# Minibinder variants against a DUF309 domain-containing protein

The target is a DUF309 domain-containing protein from Sulfurimonas.

Target sequence: MSEHKKQLDSFIENLKNKNFYDAHEDIELLWFKRRFEDSDEIKLLKGFINASVSFELYKKGKVEASKKVWQTYLKYRELIHKIDSPHLYMYNLIIEEIQSIKEAQDKIG

Starting binder sequence: MKEKFKPNDTPEERIVKRSAAAMLVFFSGDRKALEELMREMIRNGEVDELKEYARMLDDGDRQKEFLRIVKEFE

The two are predicted to dock like this:
């Protein structure tokens, strides 16, 4: 299993378990390894970082900070339509999981 | 915000964990916690890594503020 795939698997597992701090560490490590690449795929990873940070800030009661960071995720999420990657399937699963978490938070308040 | 280091962490993993903590602290608006974390990173010789982390920040004004704080501790 590639290191990239292993880190994506860890990321989505942590999202599902609501371990948002651990999730953002997973995806930051993945981004950091490829940080000098100038590609839409790496920018999408920044989006996933911002989504996980948004959820952790919300969990800590920093609702306004969470909302600002969520807007950054929404901006980068649109890059999914431009990416040609062997990981595209996983990115779509991650986007769906992030959406599910956000909808659950919005129902609570 | 505390980093969660493990004995087996590689140098790269430690840098990422410090950078992840810095990101959360910066976005939370806790300036004192951010400065404390930056001082620790600089003491550990991680100034270049701290500056590279600024590229994670999406907003030019936020990048400038982050780098200005870093320069105060150089």
């Amino acid at each position: 299993m590639s290191e990239h795939k292993k880190q994506l698997d860890s990321f989505i597992e942590n999202l599902k378990n609501k371990n948002f701090y651990d999730a953002h560490e997973d995806i930051e490590l993945l981004w950091f390894k490829r940080r000098f690449e100038d590609s839409d795929e790496i920018k999408l990873l920044k989006g996933f970082i911002n989504a996980s940070v948004s959820f952790e800030l919300y969990k800590k009661g920093k609702v306004e900070a969470s909302k600002k960071v969520w807007q950054t995720y929404l901006k980068y999420r649109e890059l999914i339509h431009k990416i040609d990657s062997p990981h595209l399937y996983m990115y779509n699963l991650i986007i769906e999981e992030i959406q599910s978490i956000k909808e659950a938070q919005d129902k609570i308040g | 915000m505390k980093e969660k280091f493990k004995p087996n962490d590689t140098p790269e993993e430690r840098i990422v964990k410090r950078s992840a903590a810095a990101m959360l602290v910066f976005f939370s608006g806790d300036r004192k916690a951010l400065e404390e974390l930056m001082r620790e990173m600089i003491r550990n010789g991680e100034v270049d890594e701290l500056k590279e982390y600024a590229r994670m920040l999406d907003d030019g004004d936020r990048q400038k503020e982050f780098l200005r704080i870093v320069k105060e501790f150089e």

All structures and effects on binding described here are computed, and none has been checked by experiment.

## E3->V and M23->R

The variant with E3->V and M23->R is predicted to gain affinity over the starting binder. On the binder's first helix, M23 only grazes target E28, whereas R23 forms a salt bridge with it and rests against target I49. In the binder's opening loop, V3 gives up a faint contact with target Y21, and M1 leaves target K60. The arginine is the more visible addition, but neither change is tested alone. Both carry forward in the current lead.

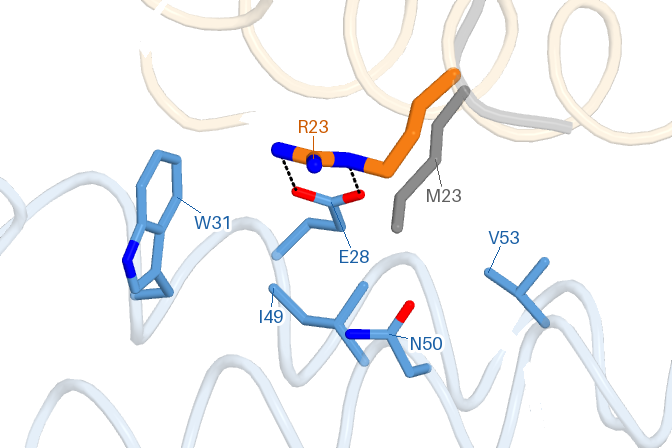
Binder M23->R is shown with the old side chain in gray, the new one in orange, and target residues including E28, W31 and I49 in blue. These views use one predicted model apiece and draw its polar contacts as dashes; the text goes by what most predictions agree on, which may be fewer bonds.

## V16->L and K17->G

If V16->L and K17->G are made, the binder is expected to bind far worse than the current lead. Both sit on helix 1, where V16 nestles among target E28, L29 and F32, and K17 lies against target E25. The variant has no reliable bound structure. Leucine may crowd the site, while glycine removes a side chain and may loosen the helix.

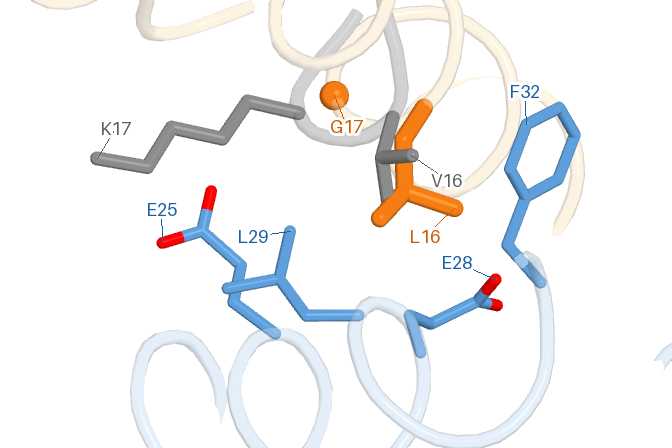
Binder V16->L and K17->G are shown with target E25, E28, L29 and F32.

## A20->Q and D58->T

There is reason to expect that A20->Q with D58->T makes binding much weaker. In the current lead, A20 on helix 1 sits against target H24 and E28, with a backbone hydrogen bond to H24. Binder loop residue D58 pairs with target K46, touches T72 and hydrogen-bonds to Y76. The variant cannot be placed with confidence, so crowding by glutamine and loss of the aspartate's bonds both remain possible causes.

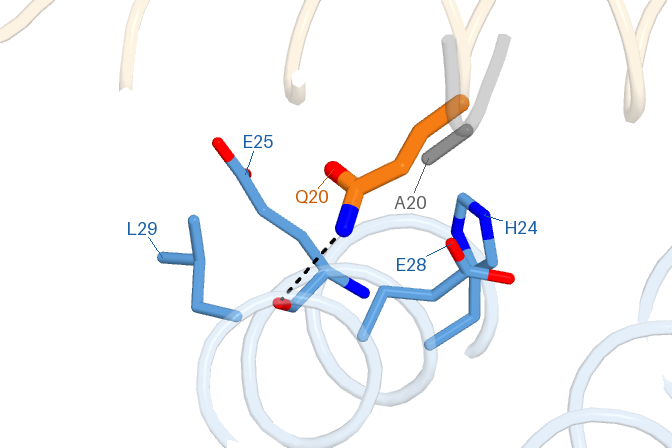
Binder A20->Q is shown beside target H24, E25, E28 and L29.

## L24->E

The L24->E change is predicted to hurt binding severely. L24, on binder helix 1, lies against target Y21, E56 and L57. No dependable complex emerges with glutamate, which plausibly fares badly because it puts a charge on a partly hydrophobic patch, next to another acid.

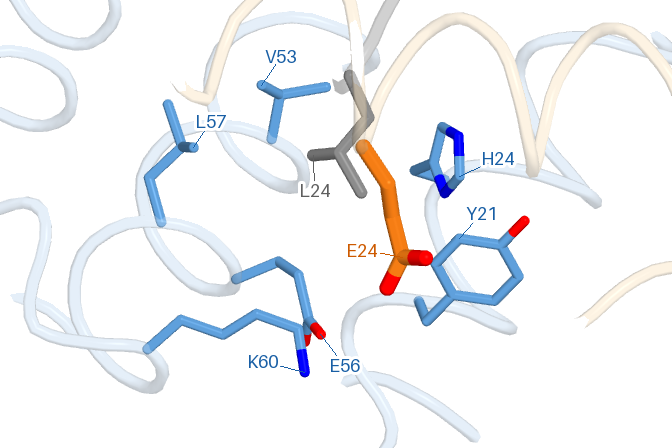
Binder L24->E, overlaid on the earlier design's pose, is shown with target Y21, E56 and L57.

## E52->N and D58->A

When E52->N and D58->A are modeled, the complex is about as stable as before, and the current lead stays. On binder helix 3, N52 loses the contact that E52 makes with target F36. Binder A58 still touches target K46 and Y76, but without the salt bridge or hydrogen bond. Those bonds seem dispensable here, which casts suspicion on A20->Q in the earlier pair without isolating it.

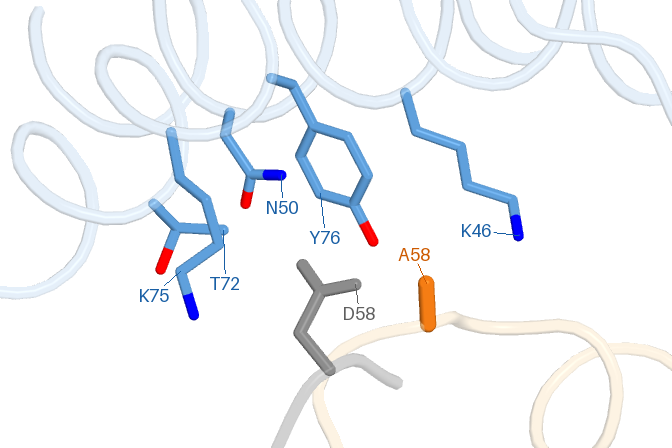
Binder D58->A is shown with target K46, T72 and Y76.

## E12->F and V16->K

All told, the variant with E12->F and V16->K is predicted to bind far more weakly. Both original residues reach target F32 from helix 1, and V16 also meets target E28 and L29. The variant's placement is too uncertain to read contacts from. This design and the one with V16->L both lengthen residue 16, suggesting limited room, although each carries another change.

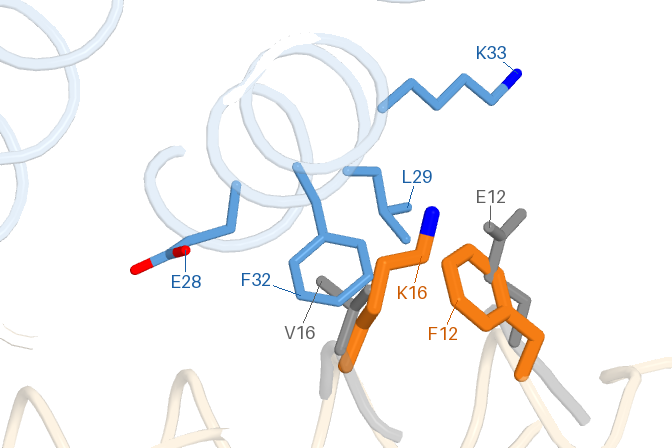
Binder V16->K and E12->F are shown with target E28, L29, F32 and K33.

## R23->M and Y53->I

The variant with R23->M and Y53->I is expected to roughly keep the affinity of the current lead, and is not carried forward. Binder M23 contacts target H24 and I49 but cannot form the salt bridge to E28, and I53 on helix 3 loses the tyrosine's light touch on that glutamate. Binder A20 and D58 also lose some contacts. New ones may compensate, as binder S19 hydrogen-bonds to target E28, and binder E12 and I15 reach target L29 and F32, respectively.

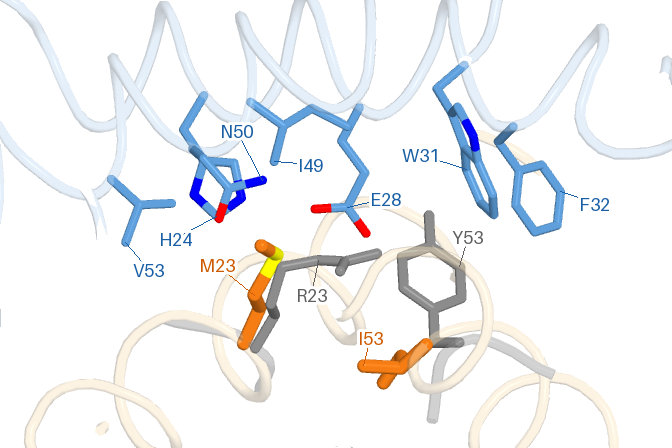
Binder R23->M and Y53->I are shown with target H24, E28, W31 and I49.

## K17->E and R23->Q

If K17->E and R23->Q are made, the binder is predicted to bind much worse. The current lead sets K17 against target E25 and R23 against target E28. With no trustworthy structure for the variant, a reasonable inference is that removing both positive charges and adding a negative one leaves helix 1 repelled by this acidic stretch.

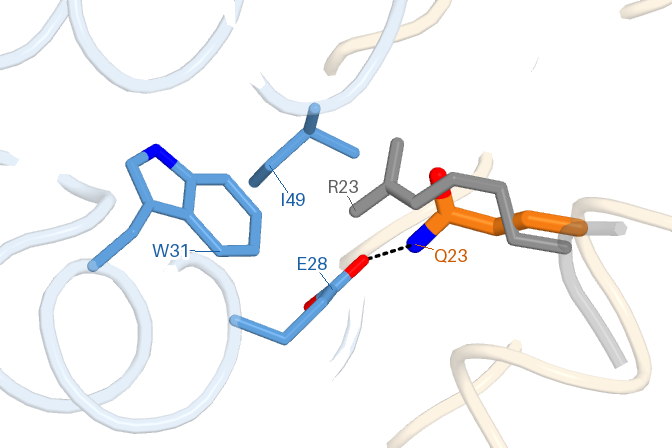
Binder R23->Q is shown with target E28, W31 and I49.

## R23->M and D59->E

There is reason to expect that R23->M with D59->E makes binding neither stronger nor weaker, so the current lead stands. This time binder M23 makes no lasting contact. In the binder loop, D59 has a salt bridge to target K68, whereas E59 merely brushes target Y76. Binder D58 also loses its pairing with target K46. The contacts do not explain why these losses cost so little.

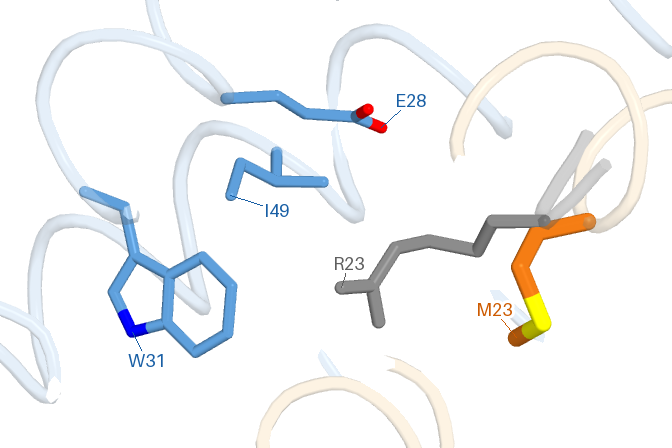
Binder R23->M is shown with target E28, W31 and I49.

## R62->D

The R62->D change is predicted to help binding greatly. On binder helix 4, R62 holds a positive charge close to target K68, and aspartate turns that likely repulsion into a salt bridge. Binder Y53 also gains packing and a hydrogen bond with target E28, and binder M56 reaches target F36, while R23 keeps its salt bridge to E28 but loses its packing there. As a lone change, R62->D earns the credit, and it joins the current lead.

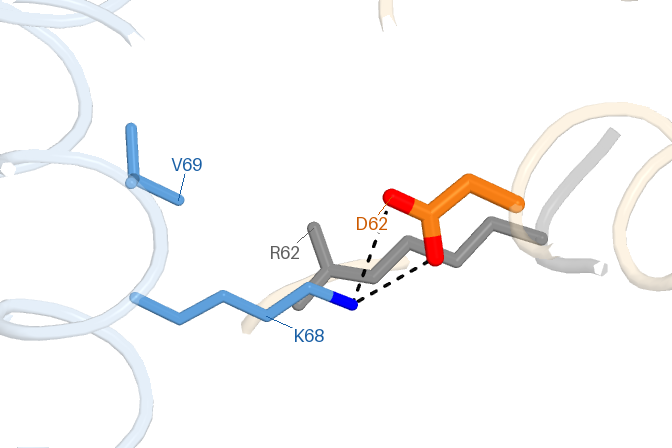
Binder R62->D is shown with target K68 and V69.

## A21->Y

When A21->Y is modeled, the stability of the complex is essentially unaffected, and the alanine stays. Binder A21 on helix 1 only skims target Y21 and H24, and the much larger tyrosine still only skims target Y21. Elsewhere on the helix, I15, S19 and R23 gain contacts while K17 and A20 lose them. The position appears to lie at the rim, where added bulk finds little to hold.

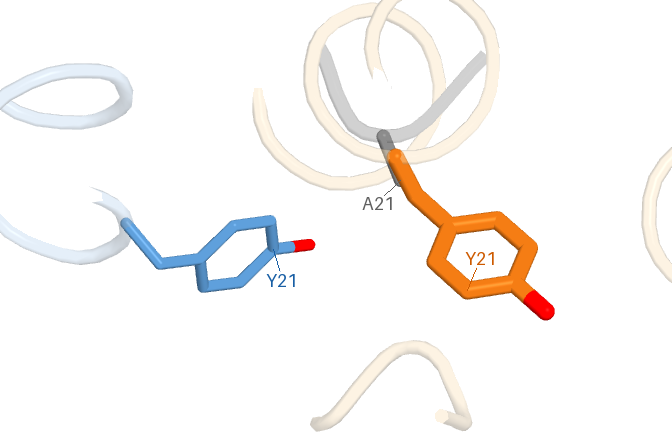
Binder A21->Y is shown beside the target's own Y21.

## L57->F and D62->L

All told, the variant with L57->F and D62->L is expected to bind far more weakly. Binder loop residue L57 lightly touches target K46, and D62 pairs with target K68, but neither replacement holds a contact. Binder R23, Y53 and M56 also lose interactions with target I49, W31 and K46, respectively. Losing the charge pair at 62 is a likely contributor, though phenylalanine may also disturb the loop.

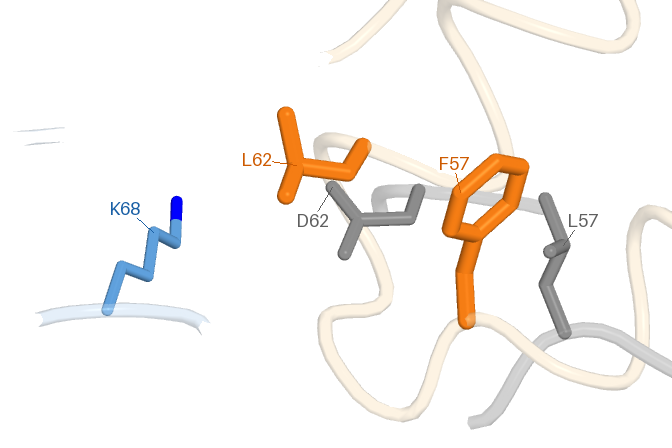
Binder D62->L and L57->F are shown with target K68.

## F27->S

The F27->S variant is predicted to lose a great deal of affinity. F27, late in binder helix 1, presses on target V69, whereas serine makes only glancing contact with target V53, L57, A65 and V69. Binder K17, E52 and Y53 lose interactions too. A small polar group probably leaves this hydrophobic patch poorly covered.

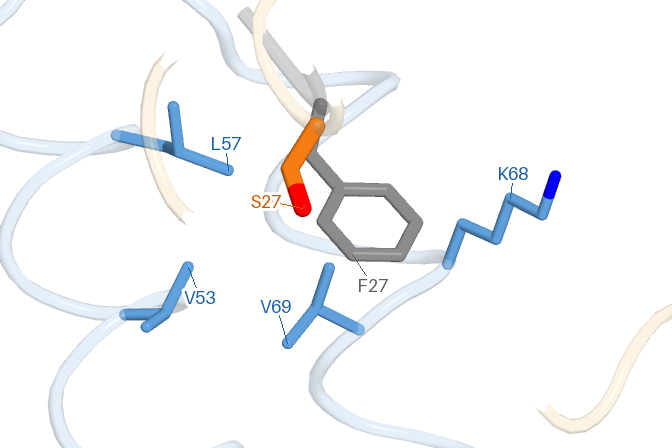
Binder F27->S is shown with target V53, L57, K68 and V69.

## L57->Y

If L57->Y is made, the binder is expected to bind worse. Where leucine scarcely reaches target K46, tyrosine lies against target W31, K46 and I49 and makes a backbone hydrogen bond to K46. However, binder R23 trades target E28 and I49 for a hydrogen bond to N50, and binder Y53 loses its packing against E28. The ring seems to win its contacts by displacing its neighbors.

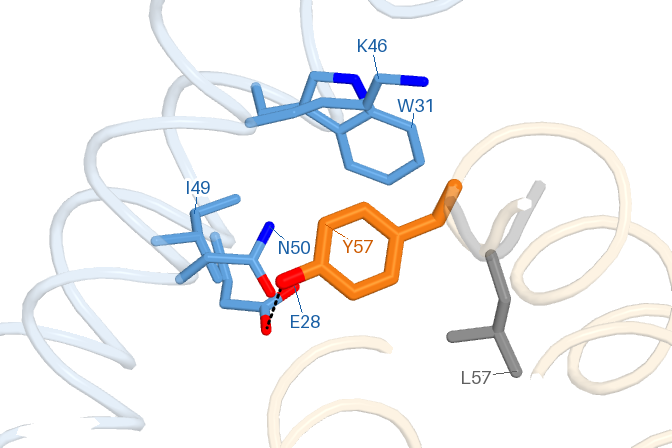
Binder L57->Y is shown with target E28, W31, K46, I49 and N50.

## L24->F

There is reason to expect that L24->F makes binding weaker. Phenylalanine retains the leucine's contacts with target Y21, E56 and L57 and adds K60, so the contacts alone do not explain the loss. Leucine's shape may simply suit the site better than a rigid ring does.

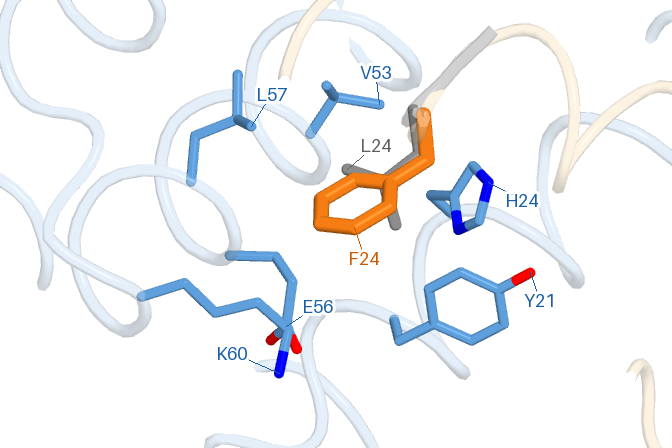
Binder L24->F is shown with target Y21, E56, L57 and K60.

## E13->D and S19->L

Together, the E13->D and S19->L changes are predicted to help binding. On helix 1, D13 contacts target L29 as E13 does, and L19 just reaches target F32, where serine has no stable partner. Binder A20 loses its contacts with target H24. These shifts explain little, though leucine may help by favoring a helix more than serine does. Both changes enter the current lead.

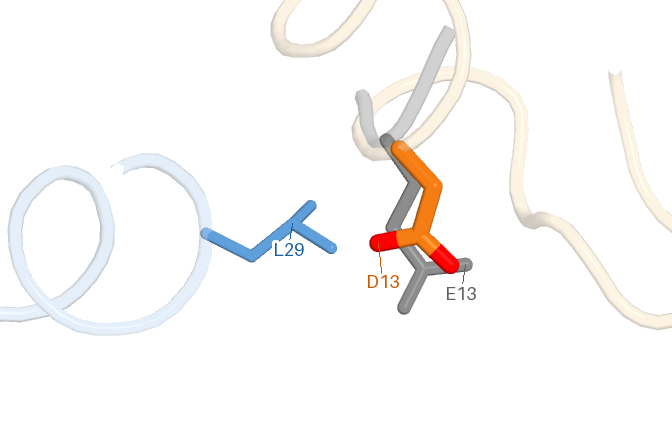
Binder E13->D is shown with target L29.

## D13->A

When D13->A is modeled, the complex is about equally stable, and the current lead keeps D13. Alanine retains only a trace of the aspartate's contact with target L29, which suggests that neither the charge nor the packing at this position matters much.

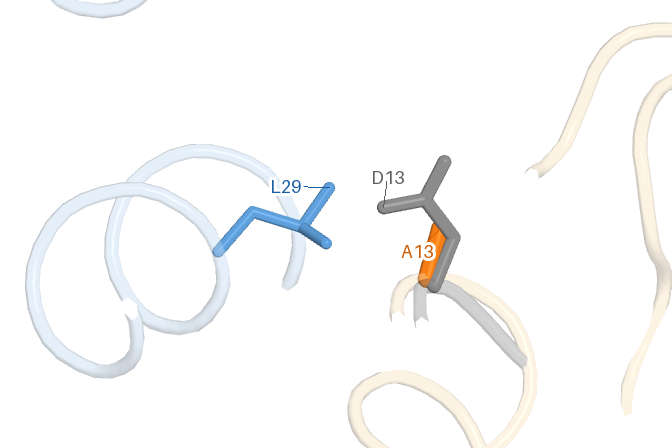
Binder D13->A is shown with target L29.

## S28->D

All told, the S28->D variant is predicted to bind about the same, and is not kept. Near the end of helix 1, serine is in faint contact with target L57 and K62. Aspartate settles against both, forms salt bridges to target K60 and K62, and adds a backbone hydrogen bond to K62. Binder A20 also regains target H24. The cost of stripping water from the charged groups may cancel these gains.

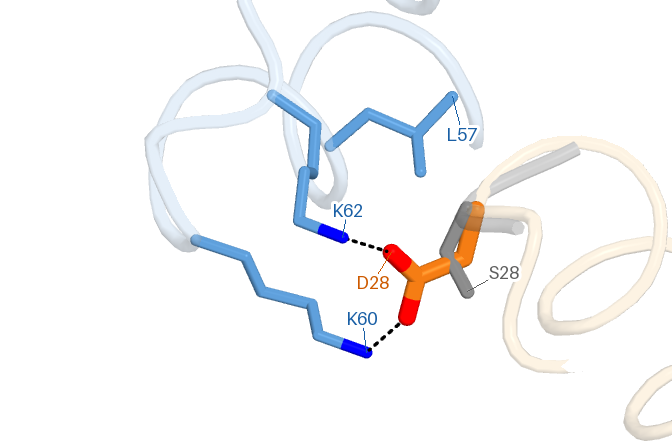
Binder S28->D is shown with target L57, K60 and K62.

## R23->M and D62->S

The variant with R23->M and D62->S is expected to lose affinity. Binder M23 touches target I49 and V53 without the salt bridge to E28, and S62 offers target K68 a hydrogen bond in place of a charge pair. Binder D59 picks up a salt bridge to K68, while D58 loses its hydrogen bond to target N50. Since R23->M is tolerated in earlier pairs, D62->S is the likelier cause, though it is not isolated.

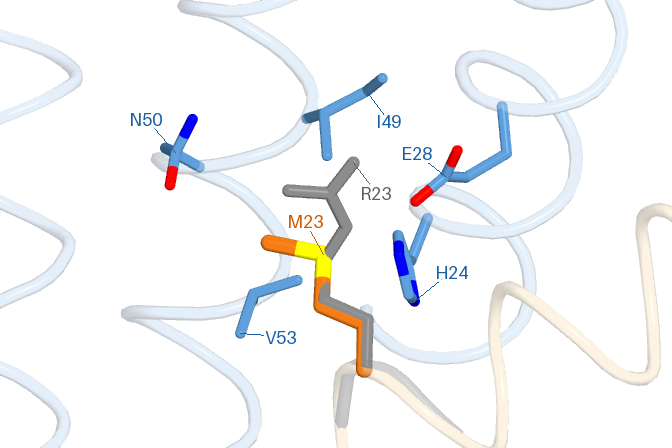
Binder R23->M is shown with target E28, I49 and V53.

## The design with E3->V, E13->D, S19->L, M23->R and R62->D

This design is the best of the series. Its interface is modeled with confidence, and its predicted binding is far stronger than that of the starting binder.

Final binder sequence: MKVKFKPNDTPEDRIVKRLAAARLVFFSGDRKALEELMREMIRNGEVDELKEYARMLDDGDDQKEFLRIVKEFE

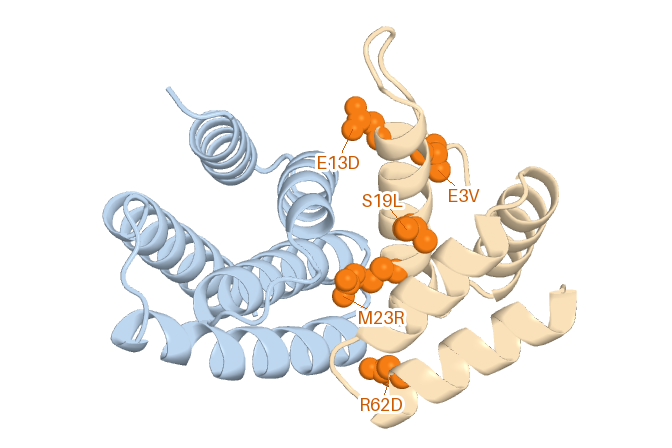
The whole final complex is shown with the target in pale blue, the binder in pale orange, and the side chains that differ from the start as orange spheres.

## What this target wants from a binder

The predictions favor a first helix with closely fitted nonpolar side chains. The clearest cases are leucine at binder 24, against target Y21, E56 and L57, and phenylalanine at 27, against target V69. Paired changes also argue for keeping binder V16 and A20 compact, and for some positive charge facing target E25 and E28. Binder K17 and R23 supply that charge, although methionine can stand in at 23 in some combinations.

The clearest electrostatic preference is for aspartate at binder 62, opposite target K68. Binder E52, Y53, M56 and D58 extend the modeled interface over target W31, R35, F36, K46 and Y76, though 52, 53 and 58 accept changes in earlier designs and 56 is untested. Positions 13, 21 and 28 tolerate the single changes tried.

The predictions disfavor a positive charge at binder 62, an acid or a phenyl ring at 24, a small polar residue at 27, and tyrosine, perhaps any aromatic, at 57. Added contacts alone are a poor guide, since L24->F, S28->D and L57->Y all touch more of the target without improving predicted binding.